# Changing a minibinder against a multidrug resistance operon repressor

The target was the multidrug resistance operon repressor from Methanobacteriaceae.

Target sequence: MEYVFDESDLFYQFMKISHKLRKMIQNKLKCFDISFEQWHMLYFIYQNEGCNQKMLSKASKRDTGAITRSLNTLENKNLIERKSSFQDKREFLIYLTDKSLNLFKETSKLMLQNSQEIKNIFTKNELEMLFYLLDKLDSNL

Starting binder: DLADLDDDEEDEYIDRLIARAEEVLASGSRDRRELATAANQLYFAMFRMFGRPFRYDSGRFDAAERLWRALLARLRRL

Co-folded model of the target and the binder:
Amino acid sequence: MEYVFDESDLFYQFMKISHKLRKMIQNKLKCFDISFEQWHMLYFIYQNEGCNQKMLSKASKRDTGAITRSLNTLENKNLIERKSSFQDKREFLIYLTDKSLNLFKETSKLMLQNSQEIKNIFTKNELEMLFYLLDKLDSNL
Amino acid sequence: DLADLDDDEEDEYIDRLIARAEEVLASGSRDRRELATAANQLYFAMFRMFGRPFRYDSGRFDAAERLWRALLARLRRL
């Protein structure tokens, strides 16, 4: 009998919750004309500012083509800029613009609010048990 | 293998899986193997979309999940 993945699959449950959390934050980002994926890429660049595209690809574990397209989109929105490297003129170093830094400051408030809204679904005891169970899972994988 | 697809190629592949699932459901298929194959392909499509934090399309995920549930429901009625 062929195995069929269904709703009892824990991996599906994690995918479903992750999906819903992404939609929740995407709704909050609508007024900034930026997707959560784009916001996530900006945060990643913030953590790695001054890196070249190859380093960003390696750090994100995505191919350079995918990173190039993401960077092109952000550059077209004036959220990043590329500067030629003195050591290797074939490579560009990636920096956030002032526009993106200001956007990031404003959206950080939304991220904190979103985190609190999620936690408020639970009682204090439920939240403690949830983190205990998540830590237990993490420690044994 | 599947880890070598770029995001555009992967999106095209996932869209073909979604289209295939729609065809299987529209056909009224009661072939258990065909239904199970389509359901598992959508499960793995959701899994692949889950692993792409910088290229996520919630509409595509919603479509895949809806069809997956429909395929499971038909399988349960066989």
């Amino acid at each position: 009998m062929e195995y069929v993945f269904d709703e009892s699959d824990l991996f599906y449950q994690f995918m479903k919750i992750s999906h819903k959390l992404r939609k929740m934050i995407q709704n909050k980002l609508k007024c900034f004309d930026i997707s959560f994926e784009q916001w996530h890429m900006l945060y990643f660049i913030y953590q790695n500012e001054g890196c070249n595209q190859k380093m960003l690809s390696k750090a994100s574990k995505r191919d350079t083509g995918a990173i190039t397209r993401s960077l092109n989109t952000l550059e077209n929105k004036n959220l990043i800029e590329r500067k030629s490297s003195f050591q290797d003129k074939r490579e560009f170093l990636i920096y956030l613009t002032d526009k993106s830094l200001n956007l990031f400051k404003e959206t950080s408030k939304l991220m904190l609010q979103n985190s609190q809204e999620i936690k408020n679904i639970f009682t204090k005891n439920e939240l403690e048990m949830l983190f205990y169970l998540l830590d237990k899972l993490d420690s044994n994988l | 293998d599947l880890a070598d697809l770029d995001d555009d190629e992967e999106d095209e592949y996932i869209d073909r899986l979604i289209a295939r699932a729609e065809e299987v459901l529209a056909s009224g298929s009661r072939d258990r193997r065909e239904l199970a194959t389509a359901a598992n392909q959508l499960y793995f499509a959701m899994f692949r979309m889950f692993g792409r934090p910088f290229r996520y399309d919630s509409g595509r995920f919603d479509a895949a999940e809806r069809l997956w549930r429909a395929l499971l429901a038909r399988l349960r009625r066989l």

Every structure and outcome here came from computational prediction, and nothing was measured in a lab.

## D8K+F54Y+F61Y+L72R

This candidate was predicted to diminish binding sharply relative to the start, and could not be placed reliably on the target. Binder Asp8 had paired with target Arg69, and Phe54 had nestled against target His40, Met41, Ser60 and Arg62. Reversing that charge or crowding that patch may have contributed.

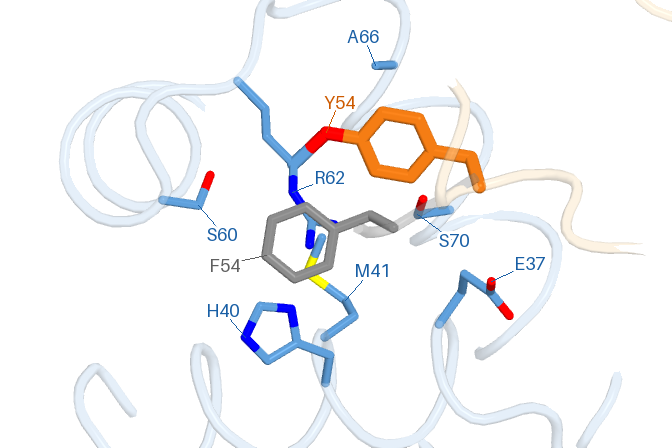
F54Y near target His40, Met41 and Arg62, with the old side chain gray, the new one orange and target residues blue. Here and below, any dashes link polar atoms that lie close in one sampled model; some don't hold up in repeat predictions, and the text doesn't count them.

## N40Q+M49I+S58E+L75H

Predicted affinity was lower. In binder helix 2, Asn40 had hydrogen-bonded to the backbone of target Tyr3 and Phe5; the longer glutamine instead rested against target Met1. That loss perhaps outweighed binder Glu58's new salt bridge to target Lys23.

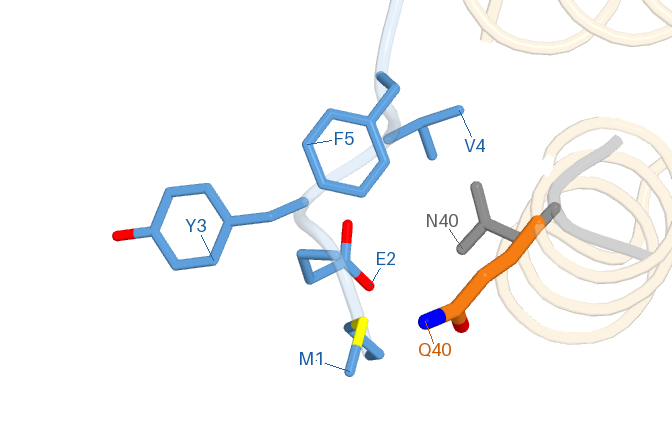
N40Q beside target Met1 through Phe5.

## D6T+D7E+F61W

These changes were predicted to boost binding and became the running best. Binder Thr6 settled against target Asp63, while Glu7 kept the salt bridge to target Arg62 and reached Ala66. In helix 3, the larger Trp61 ring covered target Lys16 as well as Met15 and His19. Any of them could have helped.

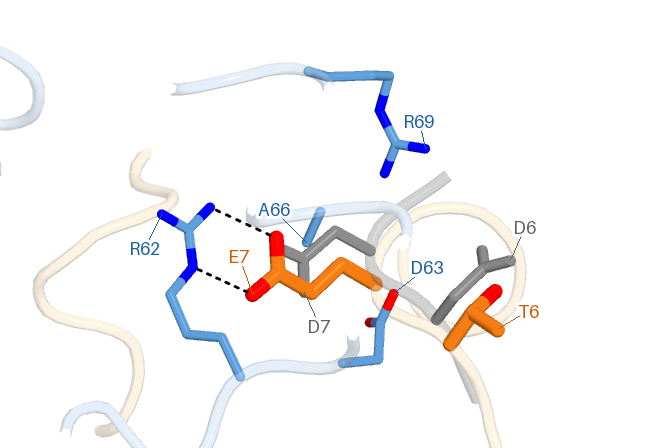
D7E and D6T with target Arg62, Asp63, Ala66 and Arg69.

## T37H+S58L+D62N+W68Q

Predicted affinity fell far below the running best. Binder Asn62 still hydrogen-bonded to target His19 but lacked the charge to pair with Lys23. Binder Gln68 kept a bond to the target's Phe5 backbone, yet lost tryptophan's broad contact with Asp6, Glu7 and Tyr12.

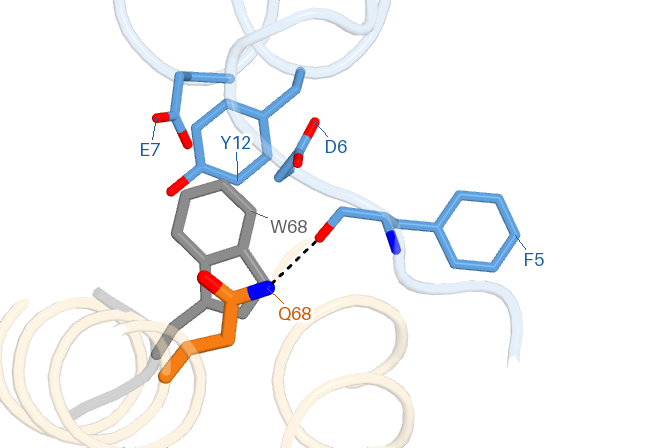
W68Q with target Phe5, Asp6, Glu7 and Tyr12.

## R52A+S58T+L72Y

The combination was predicted to be damaging. Binder Thr58 and Tyr72 added contacts with target His19 and Val4, respectively, but binder Asn40 let go of target Phe5. The bulkier residue 72 may have disturbed the target's N-terminal loop.

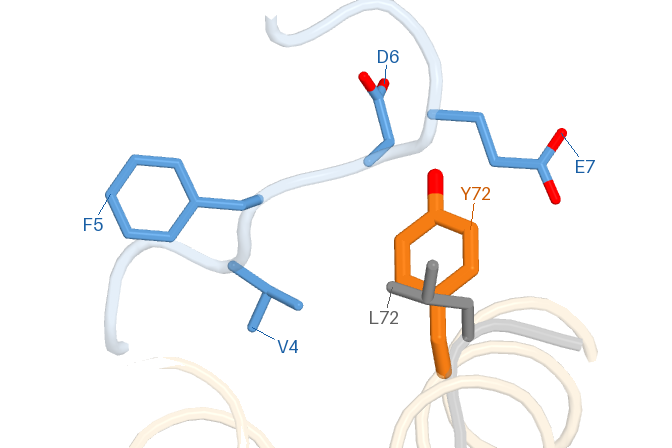
L72Y beside target Val4 through Glu7.

## A36L+P53K+L72H

Here predicted affinity was much lower. Binder His72 hydrogen-bonded to the target's Phe5 backbone, but binder Asn40 and Trp68 lost their own bonds to it, apparently a poor exchange. In the binder's loop, Lys53 only grazed target His40, where proline had packed.

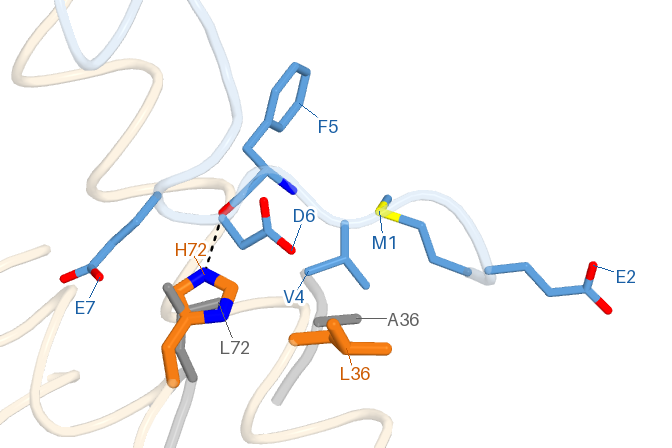
L72H and A36L near target Glu2, Val4, Phe5 and Asp6.

## Y43L+P53S+R55L+D62Y

These changes were predicted to diminish binding greatly. Tyr43, in binder helix 2, had spanned target Phe5, Asp9, Tyr12 and Met15, hydrogen-bonding to Asp9. Leucine, shorter and without a hydroxyl, reached only Phe5. Binder Tyr62 also forfeited the salt bridge to target Lys23.

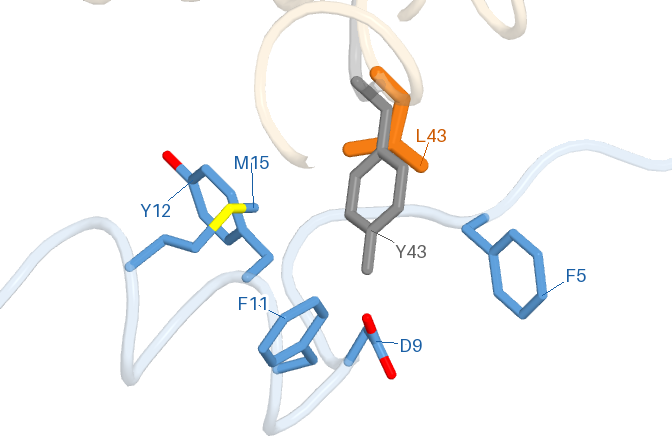
Y43L with target Phe5, Asp9, Tyr12 and Met15.

## I18R+F47A+R55G+S58M

Predicted affinity was higher, and this became the running best. Ser58, in binder helix 3, had touched only target Lys23; the long, flexible methionine also lay against His19, Arg22, Gln26 and Phe36. Binder Gly55 removed a positive charge near target Arg69, and Ala47 touched target Phe11 in place of Met15. Better packing and less repulsion were both plausible explanations.

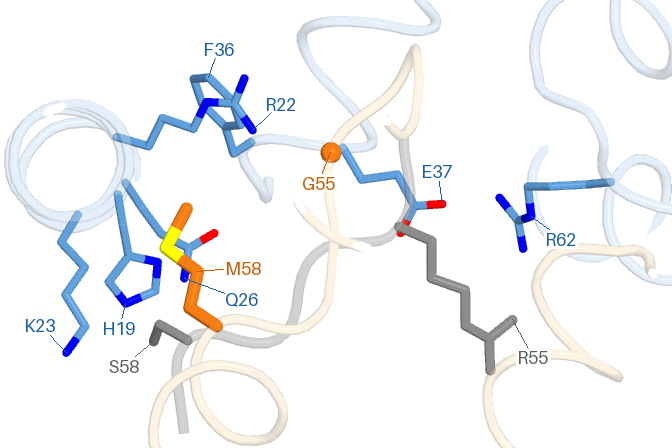
S58M and R55G with target His19, Arg22, Lys23, Gln26, Phe36 and Arg62.

## D1G+F44Y+R52N

The changes were predicted to be tolerated, leaving binding about the same, and were not kept. Binder Tyr44 met target Phe5 just as phenylalanine had, while binder positions 1 and 52 made little or no contact either way.

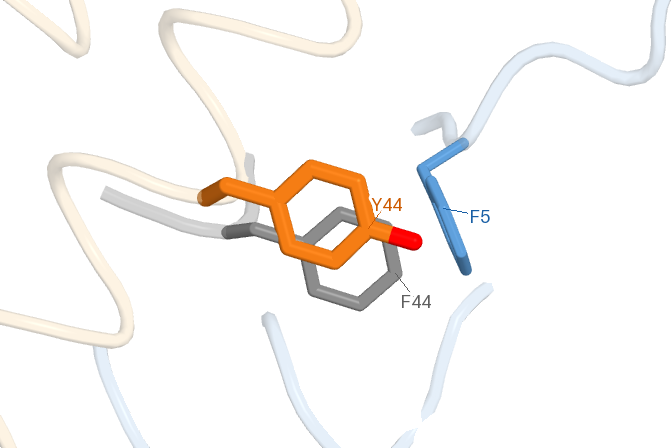
F44Y beside target Phe5.

## R33K+Y43R+W61A+R76N

This candidate was predicted to be severely damaging, and no dependable binding mode emerged. It removed binder Tyr43 and Trp61, both packed against target Met15, along with Arg76's salt bridges to target Asp6 and Glu7. Together those losses were probably too much.

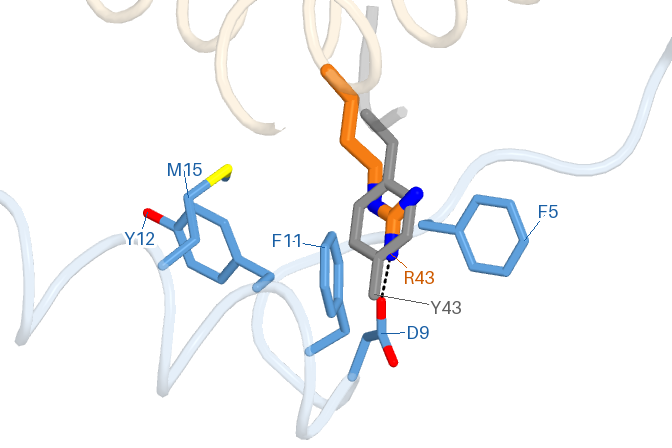
Y43R with target Phe5, Asp9, Phe11 and Met15.

## L2P+E7D+P53E+M58D

Predicted affinity dropped. Binder Asp58 touched only target His19, abandoning the rest of methionine's patch. A hydrogen bond from binder Glu53 to target His40 and a salt bridge from binder Asp7 to target Arg62 apparently could not compensate.

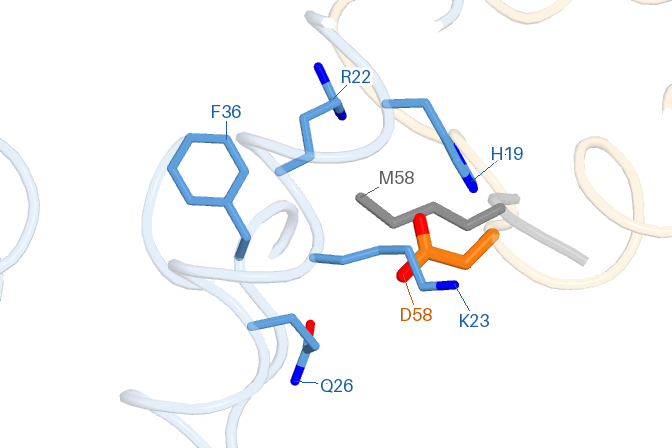
M58D with target His19, Arg22, Lys23, Gln26 and Phe36.

## M46L+P53V+Y56E+E65H

A large loss of binding was predicted. Binder Leu46 and His65 preserved their predecessors' contacts, which cast suspicion on the loop. There Tyr56 had hydrogen-bonded to target His19 and leaned on Arg22; glutamate did neither and put negative charge near target Glu37.

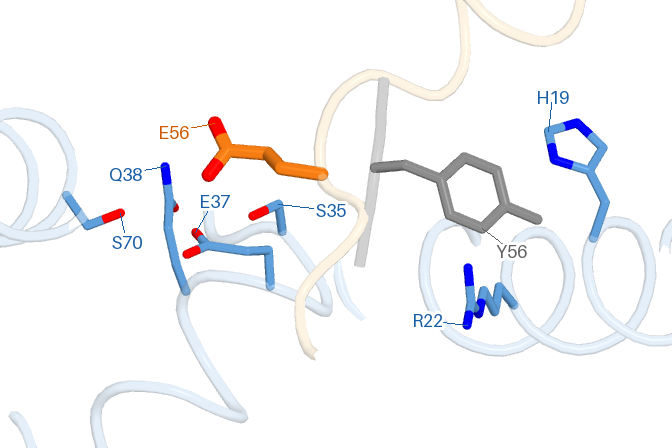
Y56E with target His19, Arg22 and Glu37.

## E7D+F54A+Y56H

Predicted affinity was far lower, and the binder shifted on the target. Phe54 had filled a partly hydrophobic patch including target His40, Met41 and Phe44, whereas alanine touched only Arg62. Binder His56 merely brushed target His19 and Arg22, and Asp7 had no stable partner. The loop's two large rings seemed to have helped anchor the binder.

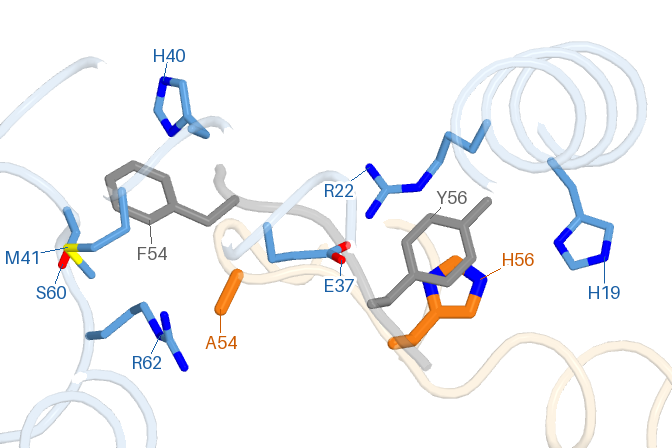
F54A and Y56H with target His19, Arg22, His40, Met41 and Arg62.

## A36D+N40R+F50W+F54L

This set was predicted to diminish binding. Binder Leu54 covered less of phenylalanine's patch, Arg40 lost asparagine's bonds to the target backbone, and Asp36 sat near the like-charged target Glu2. Binder Trp50 gained a hydrogen bond to target Ser18, seemingly too little in return.

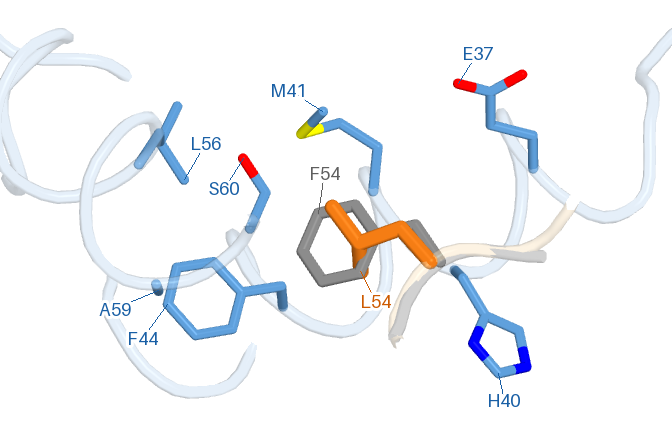
F54L with target His40, Met41, Phe44 and Ser60.

## Y43L+W61Q+R69E

The candidate was predicted to be very damaging. Binder Leu43 again missed target Asp9, and the polar Gln61 lost target Met15. Reversing the charge at binder position 69 ended its salt bridge to target Glu7 and its hydrogen bond to Tyr12.

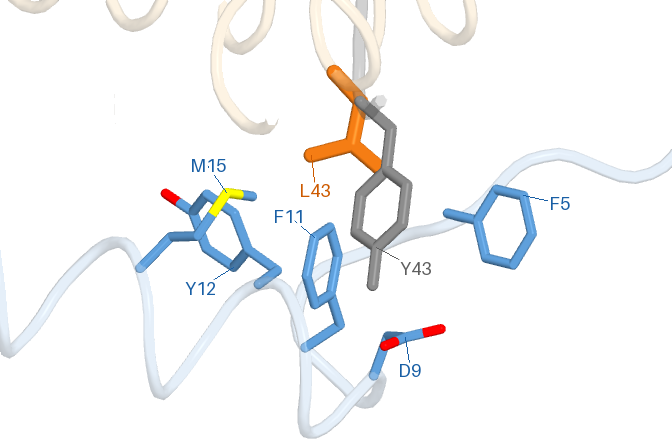
Y43L with target Phe5, Asp9 and Met15.

## R33G+M58Q+L72G+L75F

Predicted affinity declined. Binder Gln58 retained only target His19 and Lys23, and Gly72 had no side chain to meet target Asp6. Binder Phe75 added contact with target Glu2, but overall the packing appeared thinner.

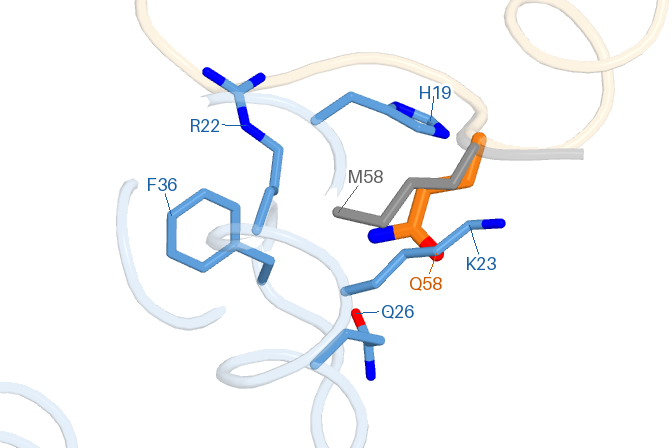
M58Q with target His19, Arg22, Lys23, Gln26 and Phe36.

## A36Y+M58N+W61Q

These changes were predicted to diminish binding steeply. Binder Asn58 made no lasting contact and Gln61 kept only target His19. Losing two hydrophobic side chains from helix 3 probably outweighed binder Tyr36's added contact with target Val4.

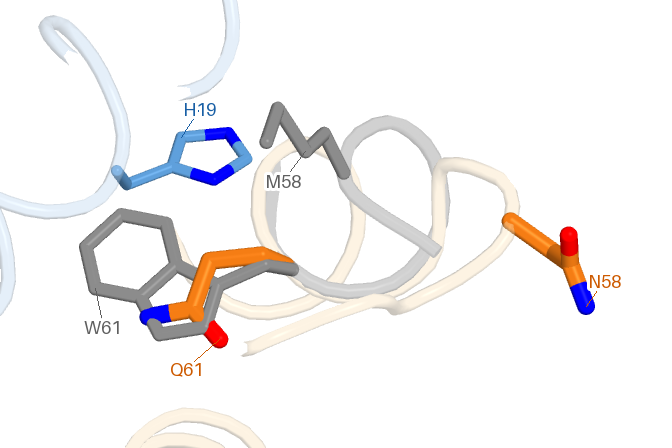
M58N and W61Q near target His19, with the old binder laid onto the new pose.

## R32M+W61M+D62K+L75Y

Predicted affinity was again much lower. Binder Met61, though hydrophobic, failed to reach target Met15. Binder Lys62 lost aspartate's bonds to target His19 and Lys23, as might be expected of a positive charge on this basic surface.

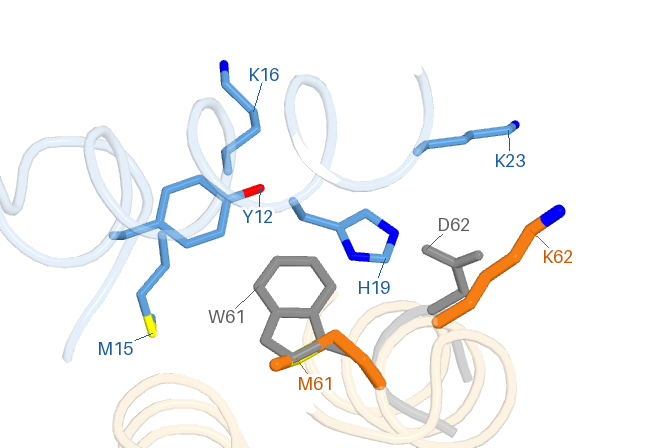
W61M and D62K with target Met15, Lys16, His19 and Lys23.

## D1G+F44Y+G59E+R69K

This candidate was predicted to be advantageous and became the running best. The contacts did not explain why: binder Gly1, Tyr44 and Glu59 had no steady partners, and Lys69 gave up arginine's bonds to target Glu7 and Tyr12. D1G and F44Y had appeared in the earlier neutral candidate, hinting at G59E or R69K. Less repulsion from target Lys16 was one possibility.

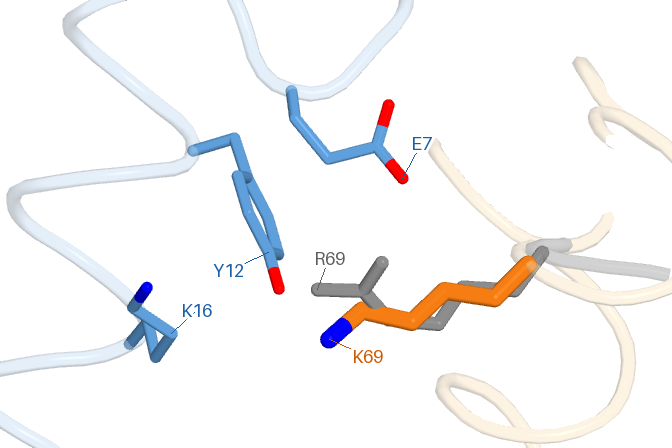
R69K with target Glu7, Tyr12 and Lys16.

## The resulting design

The best design combined D6T+D7E+F61W, I18R+F47A+R55G+S58M and D1G+F44Y+G59E+R69K. Its interface was modelled with confidence, and its predicted affinity was far higher than the start's.

Final binder: GLADLTEDEEDEYIDRLRARAEEVLASGSRDRRELATAANQLYYAMARMFGRPFGYDMERWDAAERLWKALLARLRRL

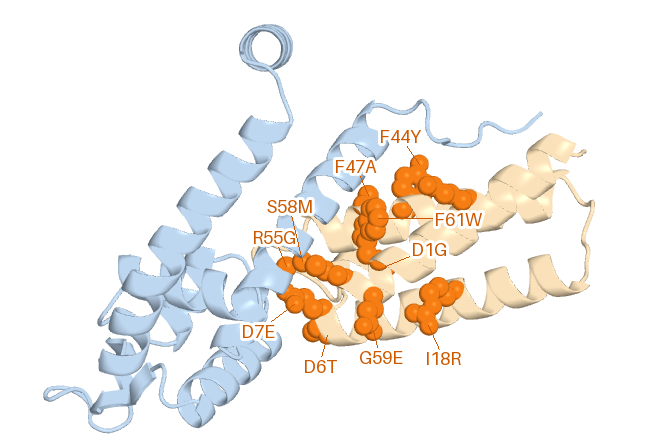
The final complex, with the target pale blue, the binder pale orange and side chains differing from the start as orange spheres.

## What this target wanted

Changes always came in groups, so each preference remained an inference. The predictions favored large binder rings: Tyr43, Phe50 and Trp61 around target Met15, Phe54 against target His40 and Met41, Tyr56 at target His19, and Trp68 at target Tyr12. They also favored the long, nonpolar Met58 across target His19, Arg22, Lys23 and Gln26.

Among polar contacts, they favored binder Asn40 bonding to the target's N-terminal backbone, acidic binder residues at 7, 8 and 62 facing target Arg62, Arg69 and Lys23, and binder Arg76 facing target Asp6 and Glu7.

They disfavored shrinking the binder's aromatic anchors, shortening Met58 or making it polar, removing Asp62's charge, replacing Asn40 or Leu72, and placing acids beside target Glu2 or Glu37.